# Designing a minibinder against a Luteibacter DUF2188 protein

A tryptophan lies on a strand of the DUF2188 domain-containing protein from Luteibacter, our target. A tyrosine and a methionine share the site with it, along with several arginines and a proline-rich loop. We start from a helical minibinder of 75 residues. Nothing here is measured in a laboratory; all structures and effects on binding are a model's predictions.

Target sequence: MSTSSRHMRIYVMHPPEPGADWAVRVDASRPQRFRLEREALTYALRQARINNEAGFKVELRVEDDHGHWRAVAL

Starting binder: SRELERRLDRRFEEYVRRHPEERERAEYAHRRIINFLREEPDADVGAMIDEAAKFLPDFRRAMKEVYEEYVRELQ

Modelled complex:
């Protein structure tokens, strides 16, 4: 069943190995990559604002360095 | 799901047995995949496999095969 959802998730993914990039995935899009965590978080928050203004309820998830996920209040 | 988790765990153990030189890196990638599966139940696990195993192409393939087979069985 297809649903007409106004929800989306943004994932900030920790680098898979030392020296690799952070990745931000907005819903089902291809990931955008960033060298620094701060850059990834800035992009993710900007995307959350843009999509919230477009009518989505946005949930932001950030992975820590142990592989666990946290919800970030918007 | 618990069944997908068991299949991923089983293939992971088989993989590291056959590829001991990748054990530490595959263990980290596997932990991230399992944590994602448990903590984000509505999420696209296939995308997490791609990211977590980005630099382990043989491991990525092994995990993706398990995931894709499981998804096909649900349809």

The binder's second helix initially meets target Y11, E63 and the stretch from G67 to W69, while its third helix faces target M13, R25 and R33. Mutations are always in the binder, as is any residue not identified as the target's.

1. N35→S and E39→N shorten two side chains on the second helix. N35 hydrogen-bonds to the backbone of target G67, and E39 to target H68 and the backbone of target W69. Is binding gained or reduced? Prediction: Greatly reduced. S35 keeps its backbone bond, but N39 only grazes target W69. The lost glutamate bonds are the likelier cause, although neither mutation is tested alone.

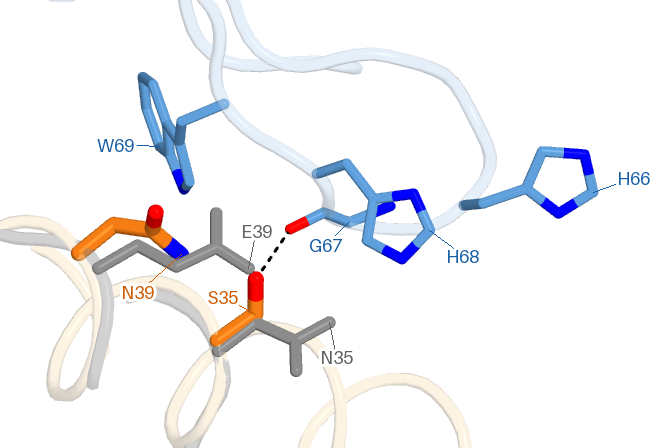
N35→S and E39→N near target H66, G67, H68 and W69, with old side chains in gray, new ones in orange and target residues in blue. Here and below, any dashes link polar atoms that lie close in one sampled model; only those that persist from model to model count as bonds in the text.

2. R32→Y replaces a second-helix arginine that forms a salt bridge with target E63 and bonds to the backbone of target H14. A47→D puts an acid where the third helix touches target R25. Can this variant out-bind the starting design? Prediction: No, it falls far short. The model finds no reliable placement for the binder, so the new contacts are unknown. Losing the arginine's charge is one plausible cause.

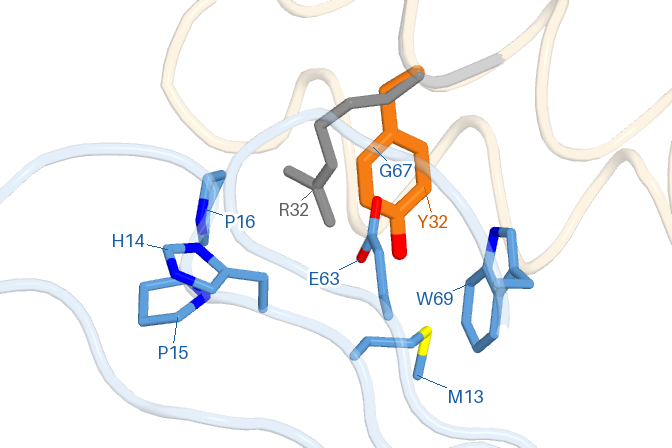
R32→Y, overlaid on the earlier design's pose, with target M13, H14, E63 and W69.

3. F36→Y adds a hydroxyl to a second-helix ring that rests against target Y11 and W69. Is binding impaired? Prediction: Yes, impaired. The tyrosine keeps both neighbours, so the contacts do not explain the decline. Perhaps a polar hydroxyl is costly to bury in this aromatic patch.

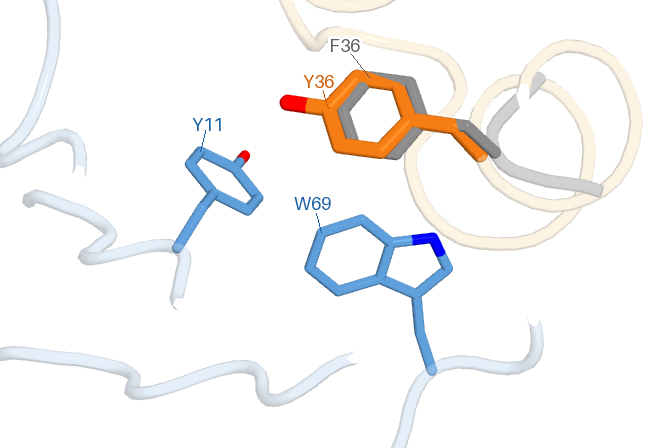
F36→Y beside target Y11 and W69.

4. E40→N neutralizes a residue in the loop after the second helix, where the glutamate forms salt bridges with target R9 and R61 and touches target Y11. Is binding gained or reduced? Prediction: Gained, by a large margin. N40 hydrogen-bonds to target R61, and both it and E39 now lie against target W69. The smaller amide may let the loop settle more snugly, outweighing the lost salt bridges, including one from D44 to target R25. This variant becomes the best design so far.

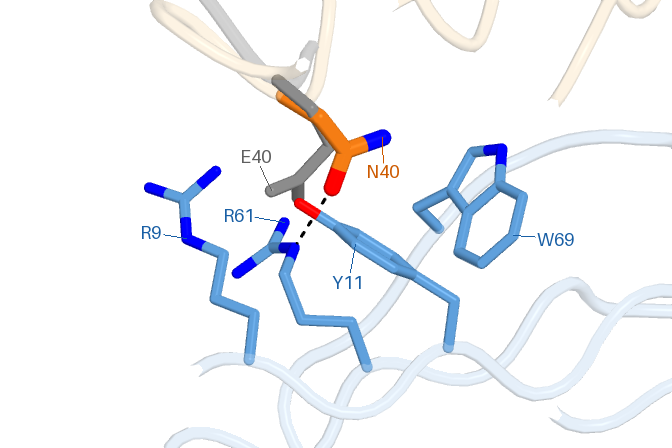
E40→N among target R9, Y11, R61 and W69.

5. E39→Y replaces the glutamate bonded to target H68 and W69. E51→R reverses a third-helix charge that pairs with target R33, beside target M13 and A23. Can this variant out-bind the best design so far? Prediction: No, it falls well short. No dependable bound arrangement emerges. Lost hydrogen bonds at 39 or repulsion between arginines at 51 could be responsible.

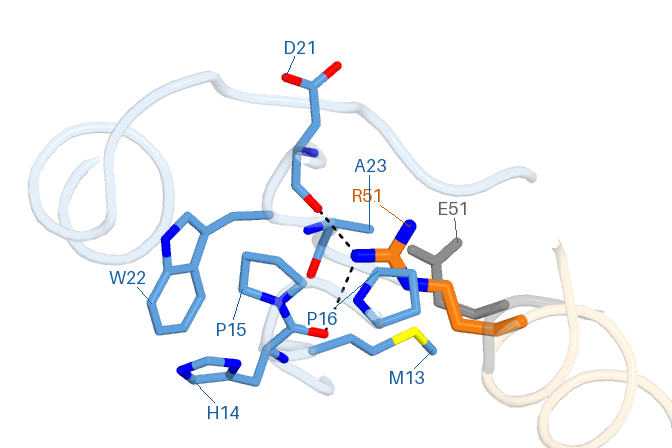
E51→R near target M13, H14, P16 and A23.

6. E13→R changes a first-helix residue with no lasting target contact. F55→Y adds a hydroxyl to a loop residue lying against target P16, E17 and A20. Is binding impaired? Prediction: Not at all; it's enhanced. R13 finds no steady partner, and Y55 retains target P16 and E17. The contacts offer no clear explanation, though tyrosine may suit this partly polar loop, or the altered charge may help. Both mutations are carried forward.

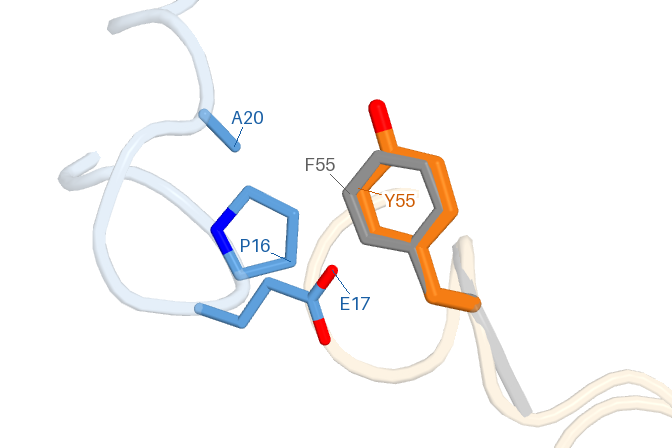
F55→Y beside target P16, E17 and A20.

7. M48→F puts a ring where the third helix meets target M13 and W69. K54→M removes a loop charge that sits by target P16 and close to the likewise positive target R33. Is binding gained or reduced? Prediction: Gained. Both new side chains keep the old neighbours. Phenylalanine may fill the hydrophobic patch better, while methionine may preserve contact without repulsion. Their contributions cannot be separated, and both are kept.

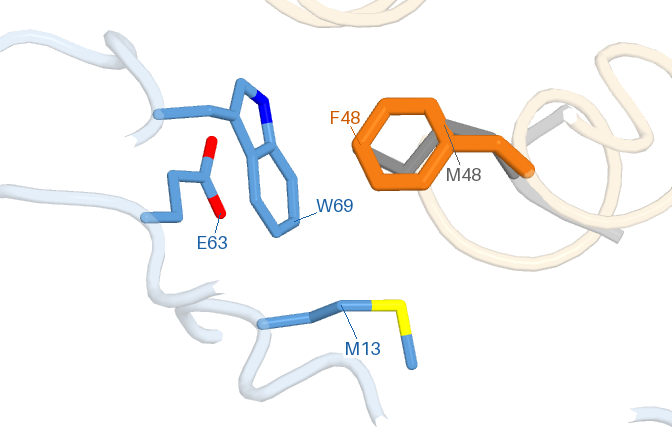
M48→F with target M13, E63 and W69.

8. A47→K lengthens a residue that now only brushes target R25, and E51→D shortens the acid touching target M13 and paired with target R33. Can this variant out-bind the best design so far? Prediction: No, it ties. K47 reaches target R25 and A28, D51 keeps the salt bridge, and M54 loses target P16. The added contact seems to bring no net benefit, and neither mutation is retained.

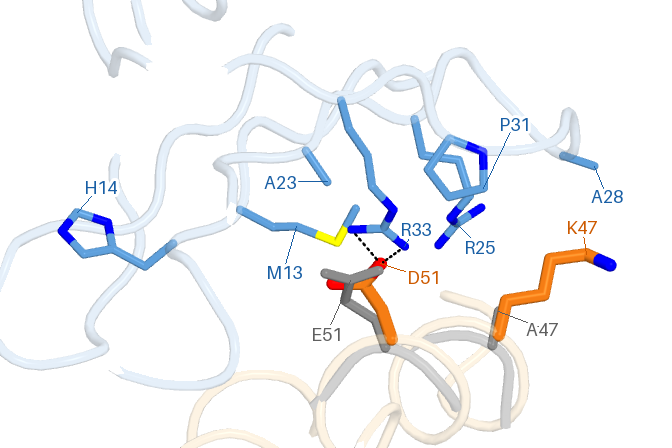
A47→K and E51→D near target M13, R25, A28 and R33.

9. A43→S adds a hydroxyl to a loop residue at the fringe of target R9 and Y11. Is binding impaired? Prediction: No, it's preserved. S43 hydrogen-bonds to target Y11 and D42 gains a salt bridge to target R9, but the backbones of E39 and P41 lose their bonds to target R61 and R9. The exchanges may cancel out, and A43 stays.

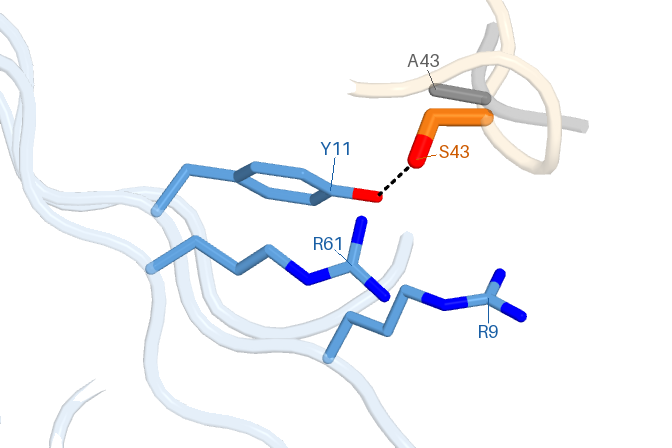
A43→S with target R9, Y11 and R61.

10. D42→K reverses a loop charge that skims target R9, while E51→Q neutralizes the partner of target R33. Is binding gained or reduced? Prediction: Neither; it's essentially unchanged. K42 remains peripheral. Q51 stays against target M13 and trades the salt bridge for a bond to the backbone of target H14, suggesting that a neutral polar residue can serve here. Neither mutation is adopted.

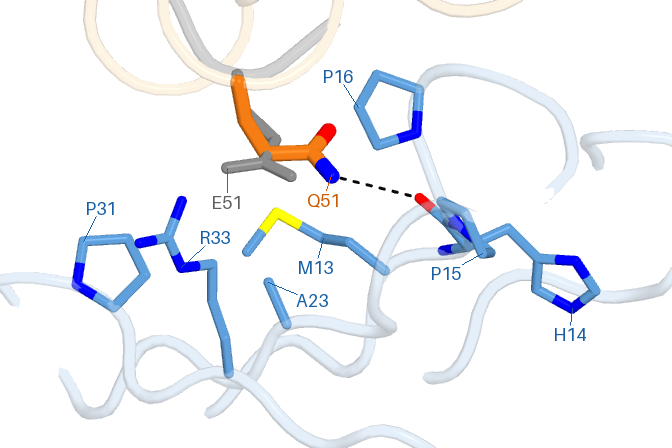
E51→Q near target M13, H14 and R33.

11. Y28→F removes a hydroxyl from a second-helix residue in faint contact with target H14, P15 and P16. F36→A removes the ring lying against target Y11 and W69. Can this variant out-bind the best design so far? Prediction: No, it falls far short. F28 remains marginal, and A36 scarcely reaches target W69. A gap in the aromatic patch is the likelier cause, though both mutations may contribute.

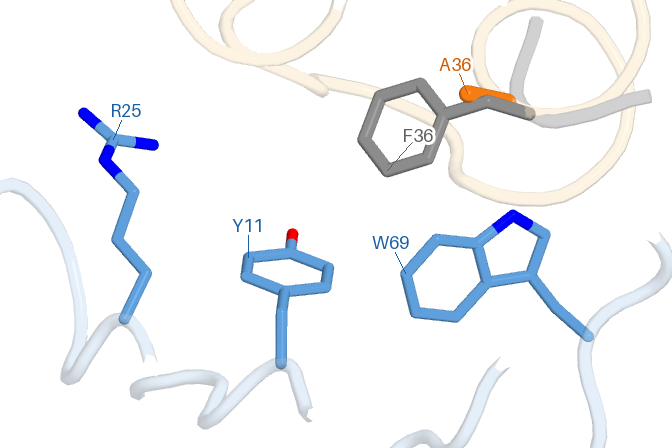
F36→A with target Y11, R25 and W69.

12. R32→F removes the arginine that links target H14 and E63, and Y55→Q removes the ring covering target P16 and E17. Is binding impaired? Prediction: Yes, severely. The binder's position becomes too uncertain for contacts to be read. As in variant 2, a ring cannot supply the arginine's salt bridge, but the second mutation again prevents us from assigning the blame.

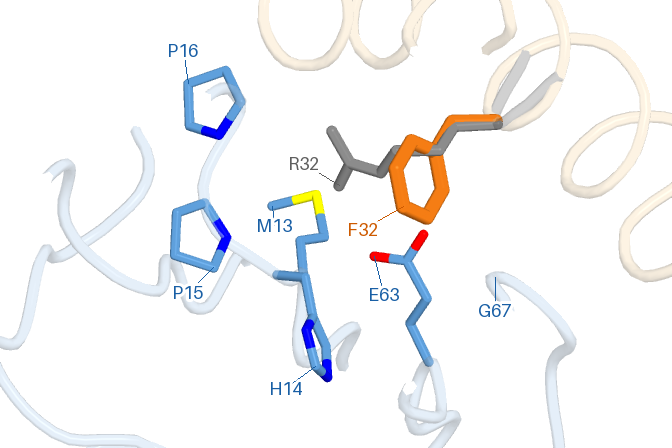
R32→F, superimposed on the earlier design's pose, with target H14, P15, P16 and E63.

13. R25→Q neutralizes the binder's own R25, a second-helix residue that forms a salt bridge with target E17. Is binding gained or reduced? Prediction: Neither; it's about the same. Q25 has no persistent partner, so the bridge appears to contribute little, as is common for charge pairs exposed to water. The best design so far keeps its arginine.

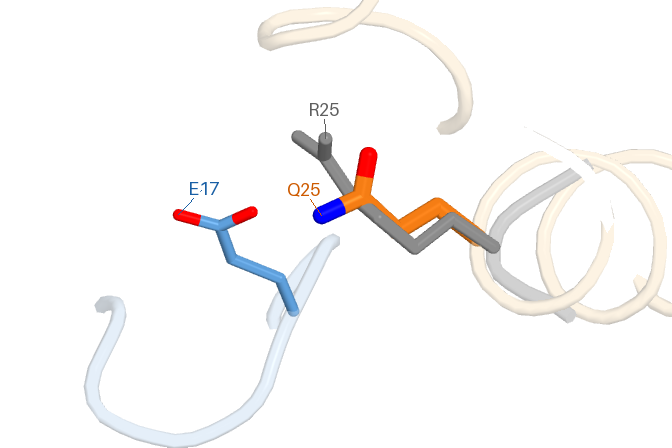
Binder R25→Q beside target E17.

14. R32→S and E39→A shorten two polar residues, the first bonded to target H14 and E63, the second to target H68 and W69. Can this variant out-bind the best design so far? Prediction: No, it trails by a wide margin. S32 hydrogen-bonds to target E63 but loses the salt bridge and target H14. A39 keeps its backbone bond to target R61 and touches target W69, but has no side-chain hydrogen bonds. Reach and charge probably matter at one or both positions.

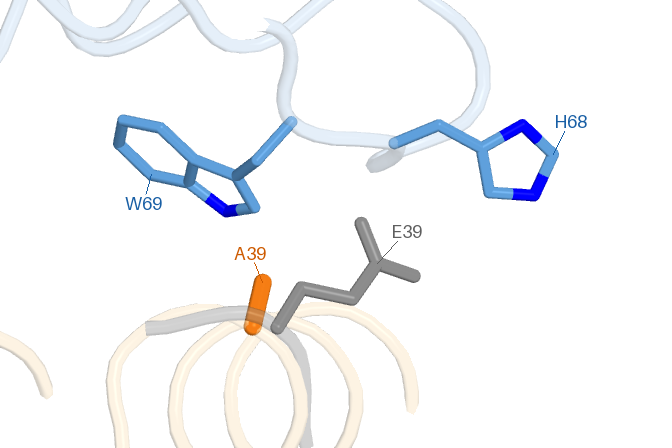
E39→A next to target H68 and W69.

15. F36→I substitutes a branched aliphatic side chain for the ring against target Y11 and W69. Is binding impaired? Prediction: Yes, heavily. I36 still meets target W69 but loses target Y11. Because this mutation comes alone, it is good evidence that hydrophobicity is not enough here. A broad, flat ring seems best able to span the two aromatics.

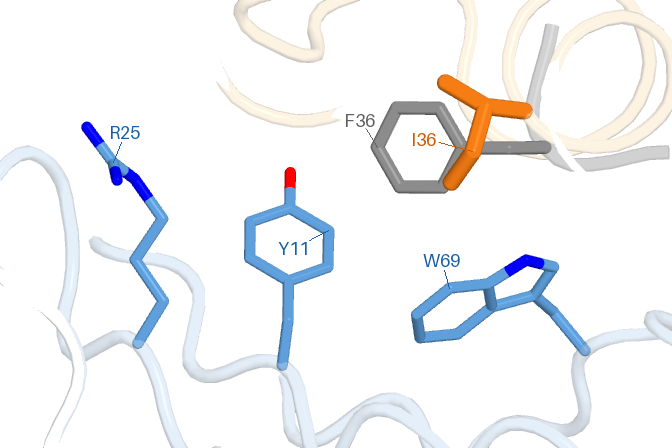
F36→I with target Y11, R25 and W69.

16. A43→G removes the loop methyl group that lightly brushes target R9 and Y11. Is binding gained or reduced? Prediction: Neither; it's roughly unchanged. G43 just skirts target Y11. As with serine, D42 gains a salt bridge to target R9 while the backbone bonds from E39 and P41 disappear. The loop may have two comparable arrangements, and alanine is retained.

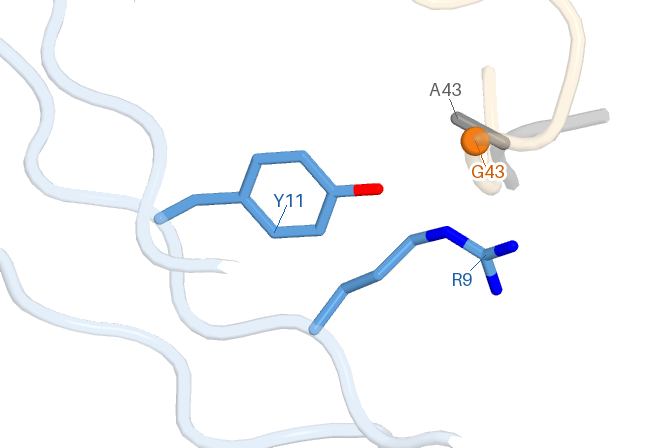
A43→G near target R9 and Y11.

17. F36→Y again adds a hydroxyl beside target Y11 and W69, now with E39→M replacing the glutamate bonded to target H68 and W69. Can this variant out-bind the best design so far? Prediction: No, it falls a long way short. Y36 keeps its neighbours and gains a hydrogen bond to target R25. M39 leans on target R61 and W69 but cannot make the glutamate's side-chain bonds. Tyrosine is already unfavorable alone in variant 3, and losing those bonds probably adds to the cost.

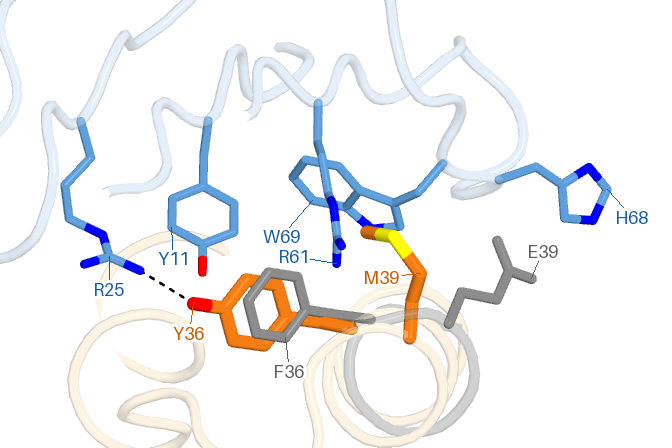
F36→Y and E39→M among target Y11, R25, R61, H68 and W69.

18. Y28→A trims the ring at the edge of target H14, P15 and P16. E51→L makes the residue beside target M13 and R33 hydrophobic. Is binding impaired? Prediction: Yes, greatly. Binder A28 has no stable contact, L51 lies against target Y11 and M13, and the binder shifts, losing backbone bonds to target R9 and R61. Leucine may draw the helix out of place, or Y28 may give more support than its light contacts suggest.

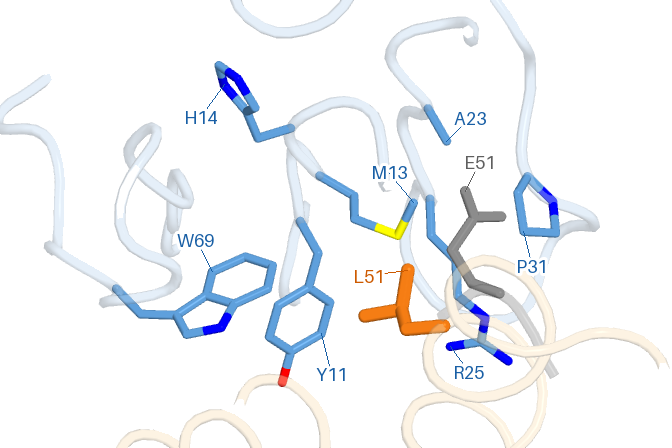
E51→L near target Y11, M13, A23 and W69.

19. F36→M puts a flexible chain in place of the ring on target Y11 and W69. N40→W enlarges the residue that bonds to target R61 and touches target W69. Is binding gained or reduced? Prediction: Sharply reduced. M36 keeps both aromatic neighbours, and W40 spreads over target R9, Y11, E59, R61 and W69, hydrogen-bonding to target E59. Wider contact need not mean a better fit: tryptophan may crowd the loop, and methionine may be a poor substitute for a rigid ring.

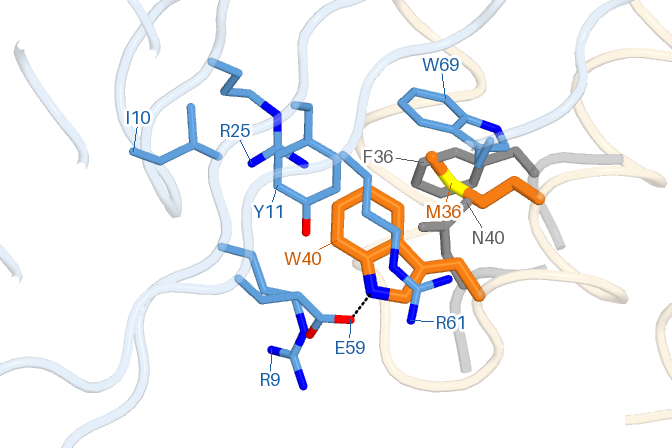
F36→M and N40→W among target R9, Y11, E59, R61 and W69.

The best design overall is variant 7, which carries E13→R, E40→N, M48→F, K54→M and F55→Y. Its interface is modelled with confidence, and it is predicted to bind far better than the starting design.

Final binder: SRELERRLDRRFREYVRRHPEERERAEYAHRRIINFLRENPDADVGAFIDEAAMYLPDFRRAMKEVYEEYVRELQ

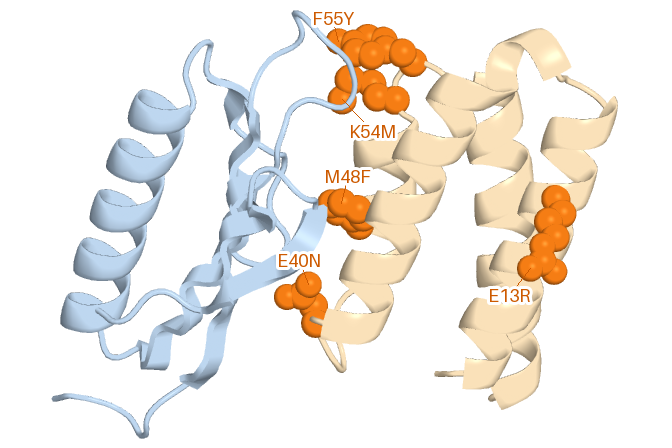
The final complex, with the target in pale blue, the binder in pale orange and the side chains that differ from the start as orange spheres.

What does this target want from a binder? The predictions favor an aromatic centre, with F36 against target Y11 and W69 and F48 against target M13 and W69. The evidence is firmest at 36, where tyrosine and isoleucine each do worse on their own. Beside this centre, they favor a compact, neutral asparagine at 40, bonded to target R61, which gives the largest predicted gain.

They also favor keeping long, charged side chains at 32 and 39: arginine for target E63 and the H14 backbone, and glutamate for target H68 and the W69 backbone. Every replacement fares much worse in the model, though always alongside a second mutation. Near target R33 and P16, the favored combination is an acidic or neutral polar residue at 51, an uncharged one at 54 and an aromatic one at 55, again on the evidence of paired mutations.

Binder positions 25, 42, 43 and 47 appear tolerant of the changes tried. The changes to avoid, according to the predictions, are replacing the phenylalanine at 36, stripping the polar bonds from 32 or 39 and, less certainly, putting a bulky ring at 40 or arginine or leucine at 51.